User: The target is a Pseudomonas phage tail assembly chaperone-like domain-containing protein.

Target sequence: MMKALIQDGAVVGFVTGDAMGERLPEGLPVGVGWRFERGVFSAPIDAPLPGVSLLVERAWRDGELAQWLWLRDRHRDQLDLAVDTTLTSEQFSALLIYLQALRDWPQSNAFPDVSARPMPPTFLEQMRMDQ

Starting antibody Fv, numbered sequentially along each chain: VH: QVQLVQSGAEVKKPGASVKVSCKAFGYTFTWYNIHWVRQAPGQGLEWVGWINVFLDLTNYAQKFQGRVTMTRDTSISTAYMELSRLRSDDTAVYYCARSDEMAYYFDIWGQGTMVTVSS VL: DIQMTQSPSSVSASVGDRVTIACRASESIGDDLNWYQQRPGKAPQLLIYAADNLHSGVPSRFSGSGSGTDFTLTINSLQPEDFATYYCQQYFDGQWTFGGGTKLEIK

Co-folded model of the target and the binder:
């Protein structure tokens, strides 16, 4: 049987088996973000509309792409000119993997959960911190 | 000068496989992705999937998962789509199309490859 | 899955007319919508990207508008070469889903 995990009066997940949790009412579409108060589940009345939450997280993704895409462009220009590249081959591959993960982020089952965002390679975090 | 040129028409029996090629000209092949889109006679456009040419990663539409394989040979600037276990409703024109990572649209299309599946 | 609905499925018009074609998404897609033109027997060609940006070389009589769920393609002063089928396409969720198309025919 499936049970809801409650934290600070809100549904944060679901469990099965002998794990501690609150029983789900039959026929009630309880989801993450629903309120649980005094044994009663209720829909989040004052929560943002689902479409707004998706648009906000999409905007973050677009901003992250925009922040780092110039590194891809520079590397390609350096290769075209046959000059030494600023990024190593390993850094460039890691950059492209991260950019691809960002493009795929909206189709992830975890989207738009901020805690599940694609993680940048370490050298990008260092560049962000050195600004 | 920038173009995608596809292999010629194919006639197949049900249960067979088909492999369509898409050769790129006039640009750096590994810097763009290749999408595949099909169009059954008299019908609309249907996205089949894409390949990230640089990373050799693929993503297929759910409908085609398990029957389609997309590959590329960067030495000859060519992408391939193989569709297996063909059935009569796979009869369509199959297009390849290019997209840039910065742009989310298909700016260059191949001429199309007619695949006919008949018994 | 995001469903894309185009309307009308066909429209008859005369040269010089103004035509508006609609595309509706089953959920909000922001401005993640492209428009393509397909002439009979030809591959599709990009007209408009990101809802309202004209692709290079596309005549200014074409325009796009909308955001969220409701989008339109407008052709001002229809020309003979504009008789074709028009497709919208969303990419919000990393799936490139096309609308069913709108066939524009000469009256």
């Amino acid at each position: 049987m499936m049970k809801a995990l409650i934290q600070d009066g809100a549904v944060v997940g679901f469990v099965t088996g002998d794990a501690m949790g609150e029983r789900l009412p039959e026929g009630l579409p309880v989801g993450v973000g629903w309120r649980f108060e005094r044994g009663v589940f209720s829909a989040p009345i004052d929560a943002p509309l689902p479409g707004v939450s998706l648009l906000v997280e999409r905007a973050w993704r677009d901003g992250e792409l925009a922040q780092w895409l110039w590194l891809r462009d520079r590397h390609r220009d350096q290769l075209d000119l046959a000059v030494d590249t600023t990024l190593t081959s390993e850094q460039f591959s890691a950059l492209l993997i991260y950019l691809q993960a960002l493009r795929d982020w909206p189709q992830s089952n975890a989207f738009p959960d901020v805690s599940a965002r694609p993680m940048p390679p370490t050298f990008l975090e260092q560049m962000r911190m050195d600004q | 000068q920038v173009q995608l040129v596809q292999s010629g028409a194919e006639v197949k029996k049900p249960g067979a496989s088909v492999k369509v090629s898409c050769k790129a000209f006039g640009y750096t092949f590994t810097w763009y992705n290749i999408h595949w889109v099909r169009q059954a006679p008299g019908q609309g456009l249907e996205w089949v999937g894409w390949i990230n040419v640089f990373l050799d990663l693929t993503n297929y539409a759910q409908k085609f998962q398990g029957r389609v394989t997309m590959t590329r040979d960067t030495s000859i600037s060519t992408a391939y789509m193989e569709l297996s276990r063909l059935r009569s409703d796979d009869t369509a024109v199959y297009y390849c199309a290019r997209s840039d990572e910065m742009a989310y649209y298909f700016d260059i299309w191949g001429q199309g490859t007619m695949v006919t599946v008949s018994s | 899955d995001i469903q894309m609905t185009q309307s009308p499925s066909s429209v008859s018009a005369s040269v010089g007319d103004r035509v508006t074609i609609a595309c509706r998404a089953s959920e909000s897609i922001g401005d993640d919508l492209n428009w393509y033109q397909q002439r009979p027997g030809k591959a599709p060609q990009l007209l408009i990207y990101a809802a309202d940006n004209l692709h290079s070389g596309v005549p200014s009589r074409f325009s796009g508008s909308g955001s969220g769920t409701d989008f339109t393609l407008t052709i001002n002063s229809l020309q003979p070469e504009d008789f074709a089928t028009y497709y919208c396409q969303q990419y919000f969720d990393g799936q490139w889903t096309f609308g069913g198309g709108t066939k524009l025919e000469i009256k």

Model: All structures and outcomes here are computed predictions, with no binding measurements behind them.

User: With H: and L: marking the antibody chains and target residues left unprefixed, the first variant is H:E101D. This CDR-H3 glutamate rests against R72 and R103, forming a salt bridge with R72. Does the variant bind more or less avidly?

Model: More avidly, the predictions suggest, so it becomes the running best. The aspartate pairs with both R72 and R76 and makes a backbone hydrogen bond to R103. H:M102 and H:A103 gain contacts, while H:N59 loses Q107 and L:F92 loses L55. The shorter acid probably seats the loop better among the arginines.

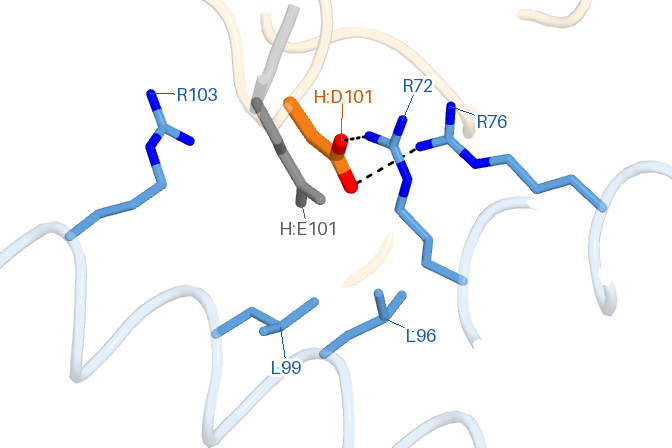
H:E101D is shown near R72, R76 and R103, with the old side chain gray, the new one orange and target residues blue. Throughout, dashed lines are the polar contacts of just the one model drawn; the discussion ignores those that don't recur across predictions.

User: H:W31 touches R76, L79 and F92, while H:N33 grazes Q100 and R103. Does H:W31Y + H:N33S make a weaker binder?

Model: It is predicted to be stronger, in fact, and both mutations carry forward. H:Y31 stays against R76 and hydrogen-bonds to D80, while H:S33 makes no lasting contact. The tyrosine hydroxyl may suit this polar patch, but neither mutation can be credited alone.

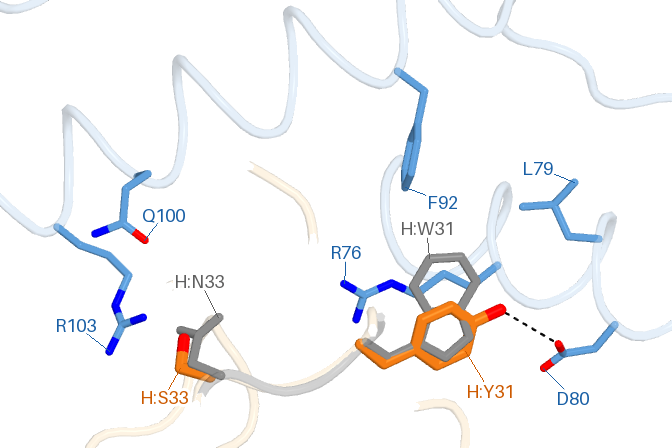
H:W31Y + H:N33S is shown with R76, D80, F92 and Q100.

User: L:D32 forms a salt bridge with R58, which L:F92 also holds by packing and a backbone hydrogen bond. Would skipping L:D32S + L:F92Y mean missing a better binder?

Model: No, predicted binding declines sharply. L:Y92 adds a hydrogen bond to R58, but L:S32 has no stable partner. Removing a negative charge near that arginine may be costly, though the tyrosine could also be responsible.

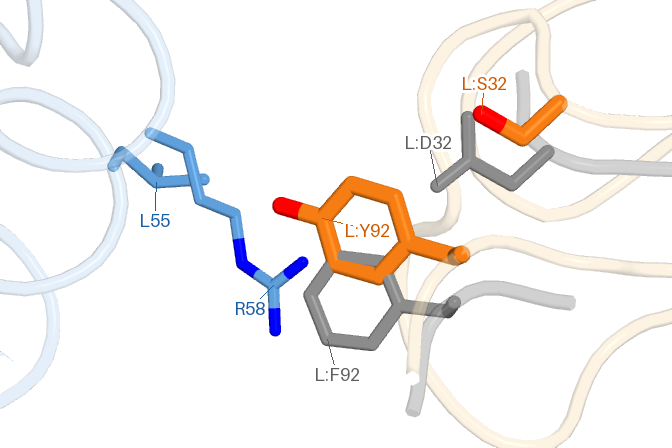
L:D32S + L:F92Y is shown beside L55 and R58.

User: L:D93 in CDR-L3 only brushes Q107. Would ordering L:D93T give me a better binder?

Model: No, a worse one is predicted. Threonine just skims R58, so direct contacts explain little. The aspartate may offer longer-range attraction to this arginine-rich surface.

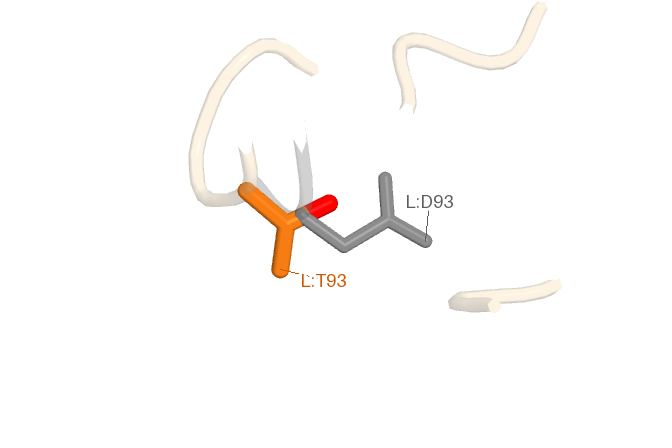
L:D93T is shown with no target residue close enough to draw.

User: In what direction, if any, would L:D93Q move binding, replacing that same aspartate near Q107?

Model: Downward, by prediction. Glutamine makes only glancing contact with P106 and Q107. Two different neutral replacements both fall short, which is consistent with the charge mattering.

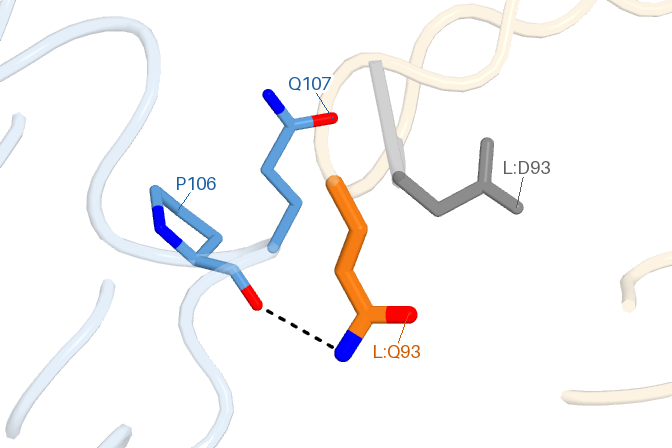
L:D93Q is shown near P106 and Q107, with the old binder laid onto the new pose.

User: H:F54 in CDR-H2 lies against the target's F92, S93 and L96. After H:F54L, is binding more or less avid?

Model: Far less avid, according to the model. No reliable pose emerges, so the new contacts are unknown. Leucine is also hydrophobic, but this helical surface may need the broad face of a phenyl ring.

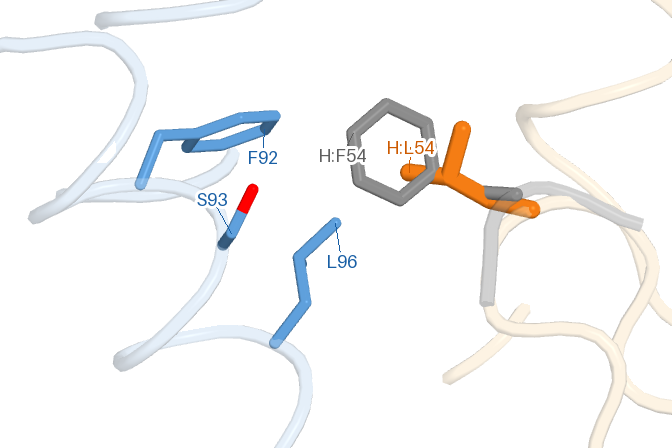
H:F54L is shown with the target's F92, S93 and L96.

User: H:A103 makes a backbone hydrogen bond to R103. Does H:A103W weaken binding?

Model: Yes, the predicted binding is much weaker. Tryptophan finds no steady contact, H:D100 loses its salt bridge to R72, and H:M102 comes away from R72 and L99. Despite some gains at H:Y31 and H:D101, the bulk probably disturbs how CDR-H3 sits.

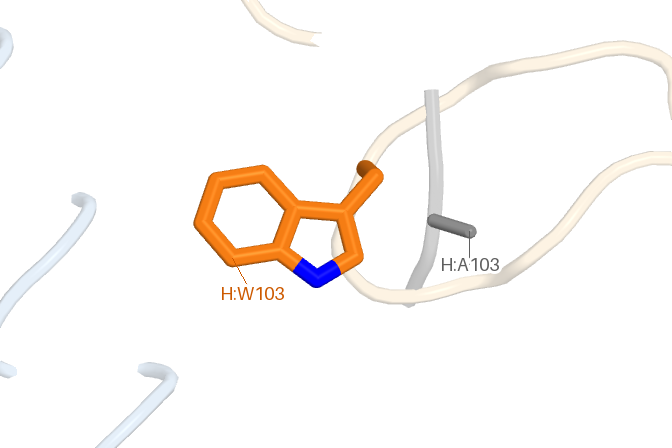
H:A103W is shown with the old binder laid onto the new pose and no target residue within drawing range.

User: L:W96 in CDR-L3 has only marginal contact with R103. If I drop L:W96Y from the panel, do I miss a better binder?

Model: Yes, keep it. It is predicted to bind better and becomes the running best. Tyrosine likewise hardly reaches R103, and the salt bridge from L:D32 to R58 disappears, so the contacts do not explain the gain. That bridge, at least, seems dispensable here.

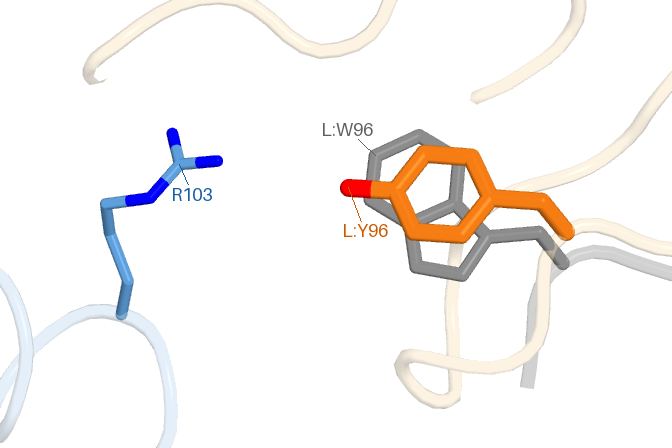
L:W96Y is shown near R103.

User: H:M102 nestles among L65, L69, R72, L99 and R103, with a backbone hydrogen bond to R103. Would H:M102D improve on what I have now?

Model: No, it is modelled as a worse binder. Aspartate keeps L69 and pairs with R72, but H:D100 and H:D101 lose their salt bridges. It likely gives up hydrophobic packing while competing with the neighboring acids.

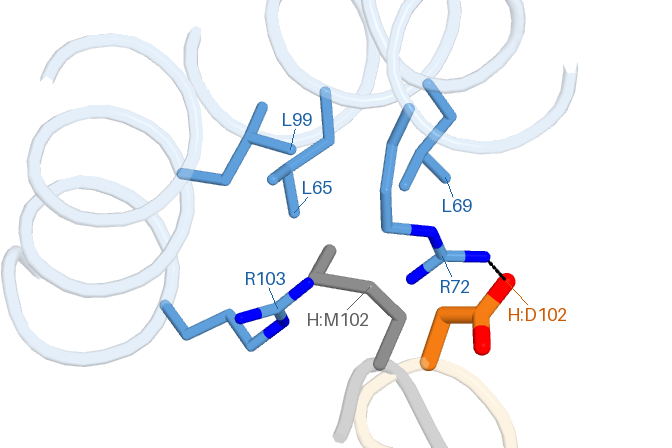
H:M102D is shown among L65, L69, R72, L99 and R103.

User: H:N52 hydrogen-bonds to Q100, and H:D100 forms a salt bridge with R72. Which way would H:N52H + H:D100E move binding?

Model: Predicted binding stays about level, and the running best is unchanged. Histidine leans on Q100, and glutamate preserves the bridge. Each position keeps its partner, which may be why the pair is tolerated.

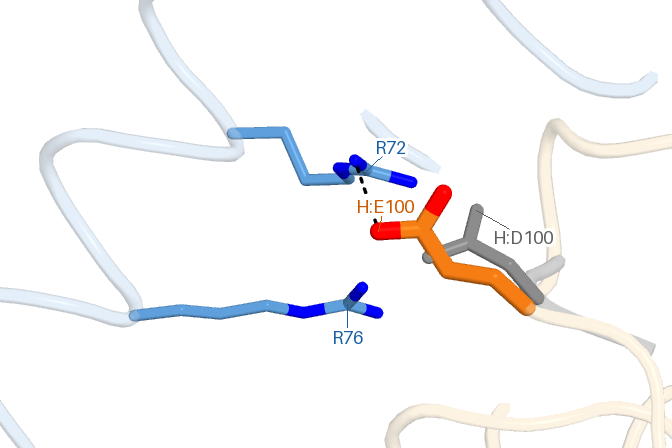
H:D100E is shown with R72 and R76.

User: H:F54 covers the target's F92, S93 and L96, while L:F92 holds R58. Is binding more or less avid after H:F54Y + L:F92I?

Model: Less avid, as computed. H:Y54 keeps F92 and L96 and hydrogen-bonds to S93, and L:I92 retains the R58 contacts, but H:M102 loses its backbone bond to R103. A hydroxyl may be awkward on that largely nonpolar patch, although the two mutations' effects cannot be separated.

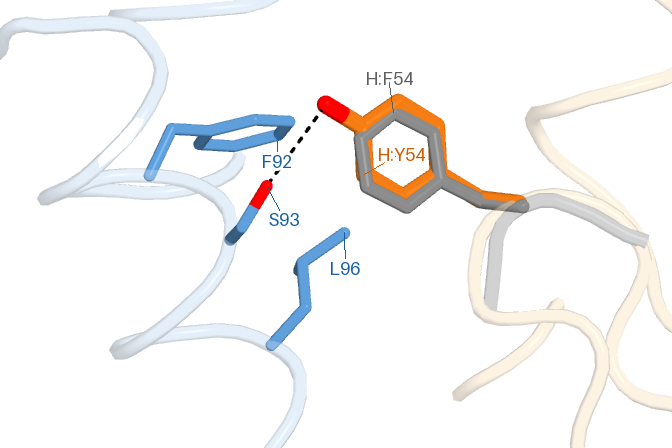
H:F54Y is shown against the target's F92, S93 and L96.

User: H:L55 sits against L96, I97 and Q100, and H:D100 pairs with R72. Is H:L55W + H:D100Q a weaker binder?

Model: Yes, far weaker in the predictions, with a pose too uncertain to assign contacts. Tryptophan may crowd the helix, glutamine cannot form a salt bridge, and either could account for the drop.

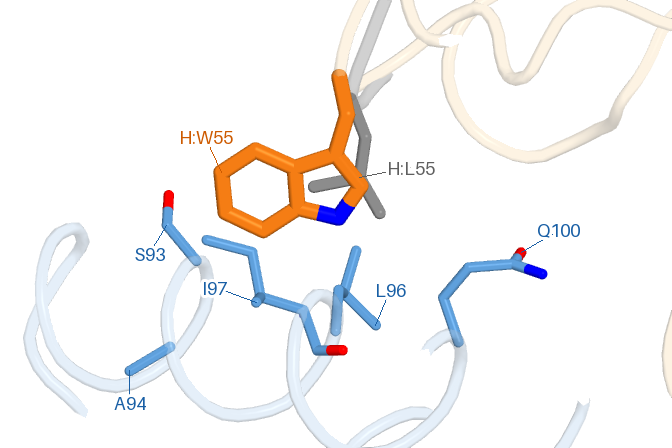
H:L55W is shown near L96, I97 and Q100, with the variant laid onto the earlier design's pose.

User: H:D100S + L:D93P replaces the acid paired with R72 and the one brushing Q107. Would leaving it out cost me a better binder?

Model: No, expected binding falls steeply. Serine only grazes R103, and proline scarcely reaches P106 and Q107. L:D32 regains R58, but H:M102 and L:F92 lose their backbone bonds to the target, and H:F54 loses S93. Both the lost charges and proline's rigidity may contribute.

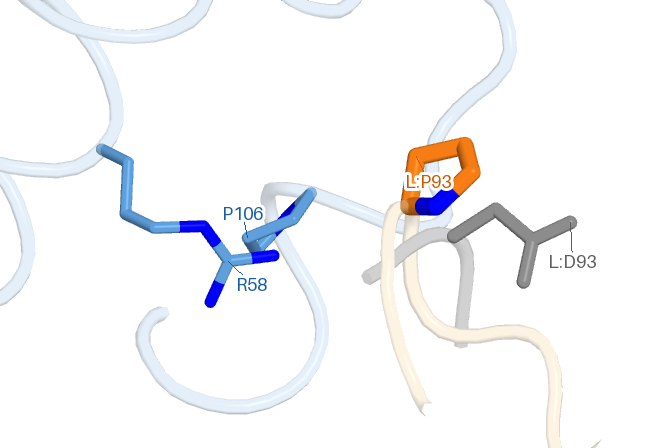
L:D93P is shown near R58 and P106, with the old binder laid onto the new pose.

User: H:Y104 lies against R103 and hydrogen-bonds to it, while L:F92 contacts R58. In what direction would H:Y104D + L:F92W move binding?

Model: Upward, by prediction, making this the running best. H:D104 forms a salt bridge with R103, and L:W92 reaches L55 while keeping R58. H:Y31 gains a backbone bond to R76 as H:D101 loses its own to R103. Either the new charge pair or the larger ring could be helping.

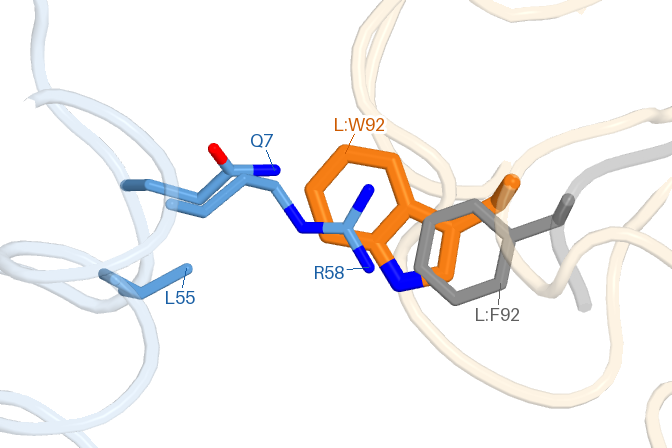
L:F92W is shown with Q7, L55 and R58.

User: L:W92F restores phenylalanine where tryptophan touches L55 and R58. Would ordering it give me a better binder?

Model: No, a roughly equivalent one is predicted, so the running best keeps tryptophan. Phenylalanine holds R58 as before and gives up L55 at little apparent cost. That points to H:Y104D as the main source of the previous gain.

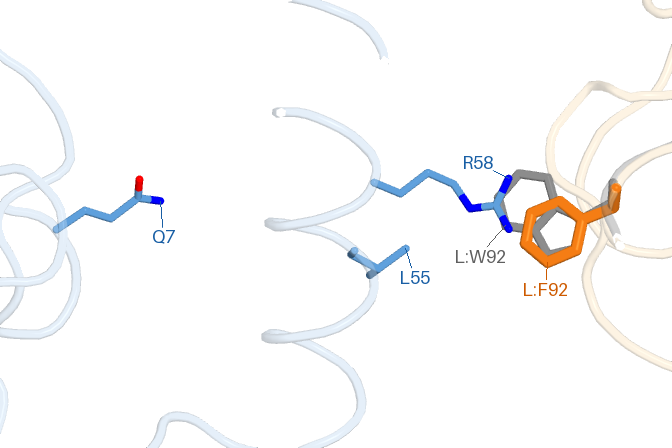
L:W92F is shown with Q7, L55 and R58.

User: Which design is best overall?

Model: It is H:W31Y + H:N33S + H:E101D + H:Y104D + L:F92W + L:W96Y, which has a confidently modelled interface and is predicted to bind far better than the start.

Its sequence is: VH: QVQLVQSGAEVKKPGASVKVSCKAFGYTFTYYSIHWVRQAPGQGLEWVGWINVFLDLTNYAQKFQGRVTMTRDTSISTAYMELSRLRSDDTAVYYCARSDDMADYFDIWGQGTMVTVSS VL: DIQMTQSPSSVSASVGDRVTIACRASESIGDDLNWYQQRPGKAPQLLIYAADNLHSGVPSRFSGSGSGTDFTLTINSLQPEDFATYYCQQYWDGQYTFGGGTKLEIK

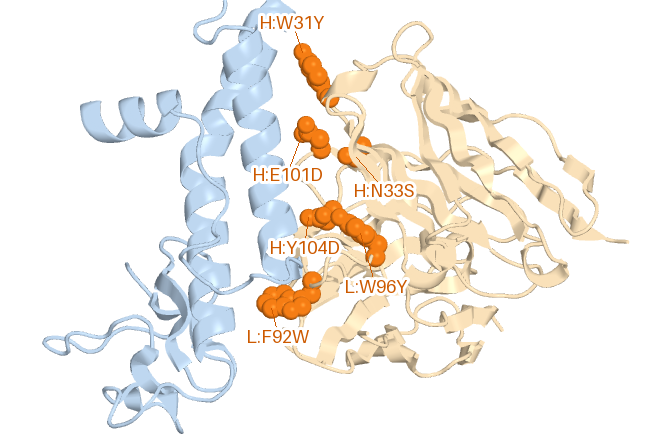
The whole final complex is shown with the target pale blue, the binder pale orange and side chains that differ from the start as orange spheres.

User: What does this target want from a binder?

Model: The predictions favor an acidic CDR-H3 facing the target's helical arginines: an acid at H:100 for R72, aspartate at H:101 for R72 and R76, and aspartate at H:104 for R103. Between them, they favor hydrophobic H:M102 against L69 and L99, and small H:A103.

In CDR-H2, H:F54 and H:L55 cover the nonpolar patch of F92, L96 and I97, with H:W50 against Q100. H:Y31 meets R76 and D80, and either phenylalanine or tryptophan serves at L:92 beside R58. L:D93 and L:Y96 are preferred despite little direct contact.

The predictions argue against leucine at H:54, aspartate at H:102, tryptophan at H:103 and neutral replacements for L:D93. Neutralizing H:D100 or L:D32 and enlarging H:L55 also look unfavorable, though that evidence comes only from paired mutations.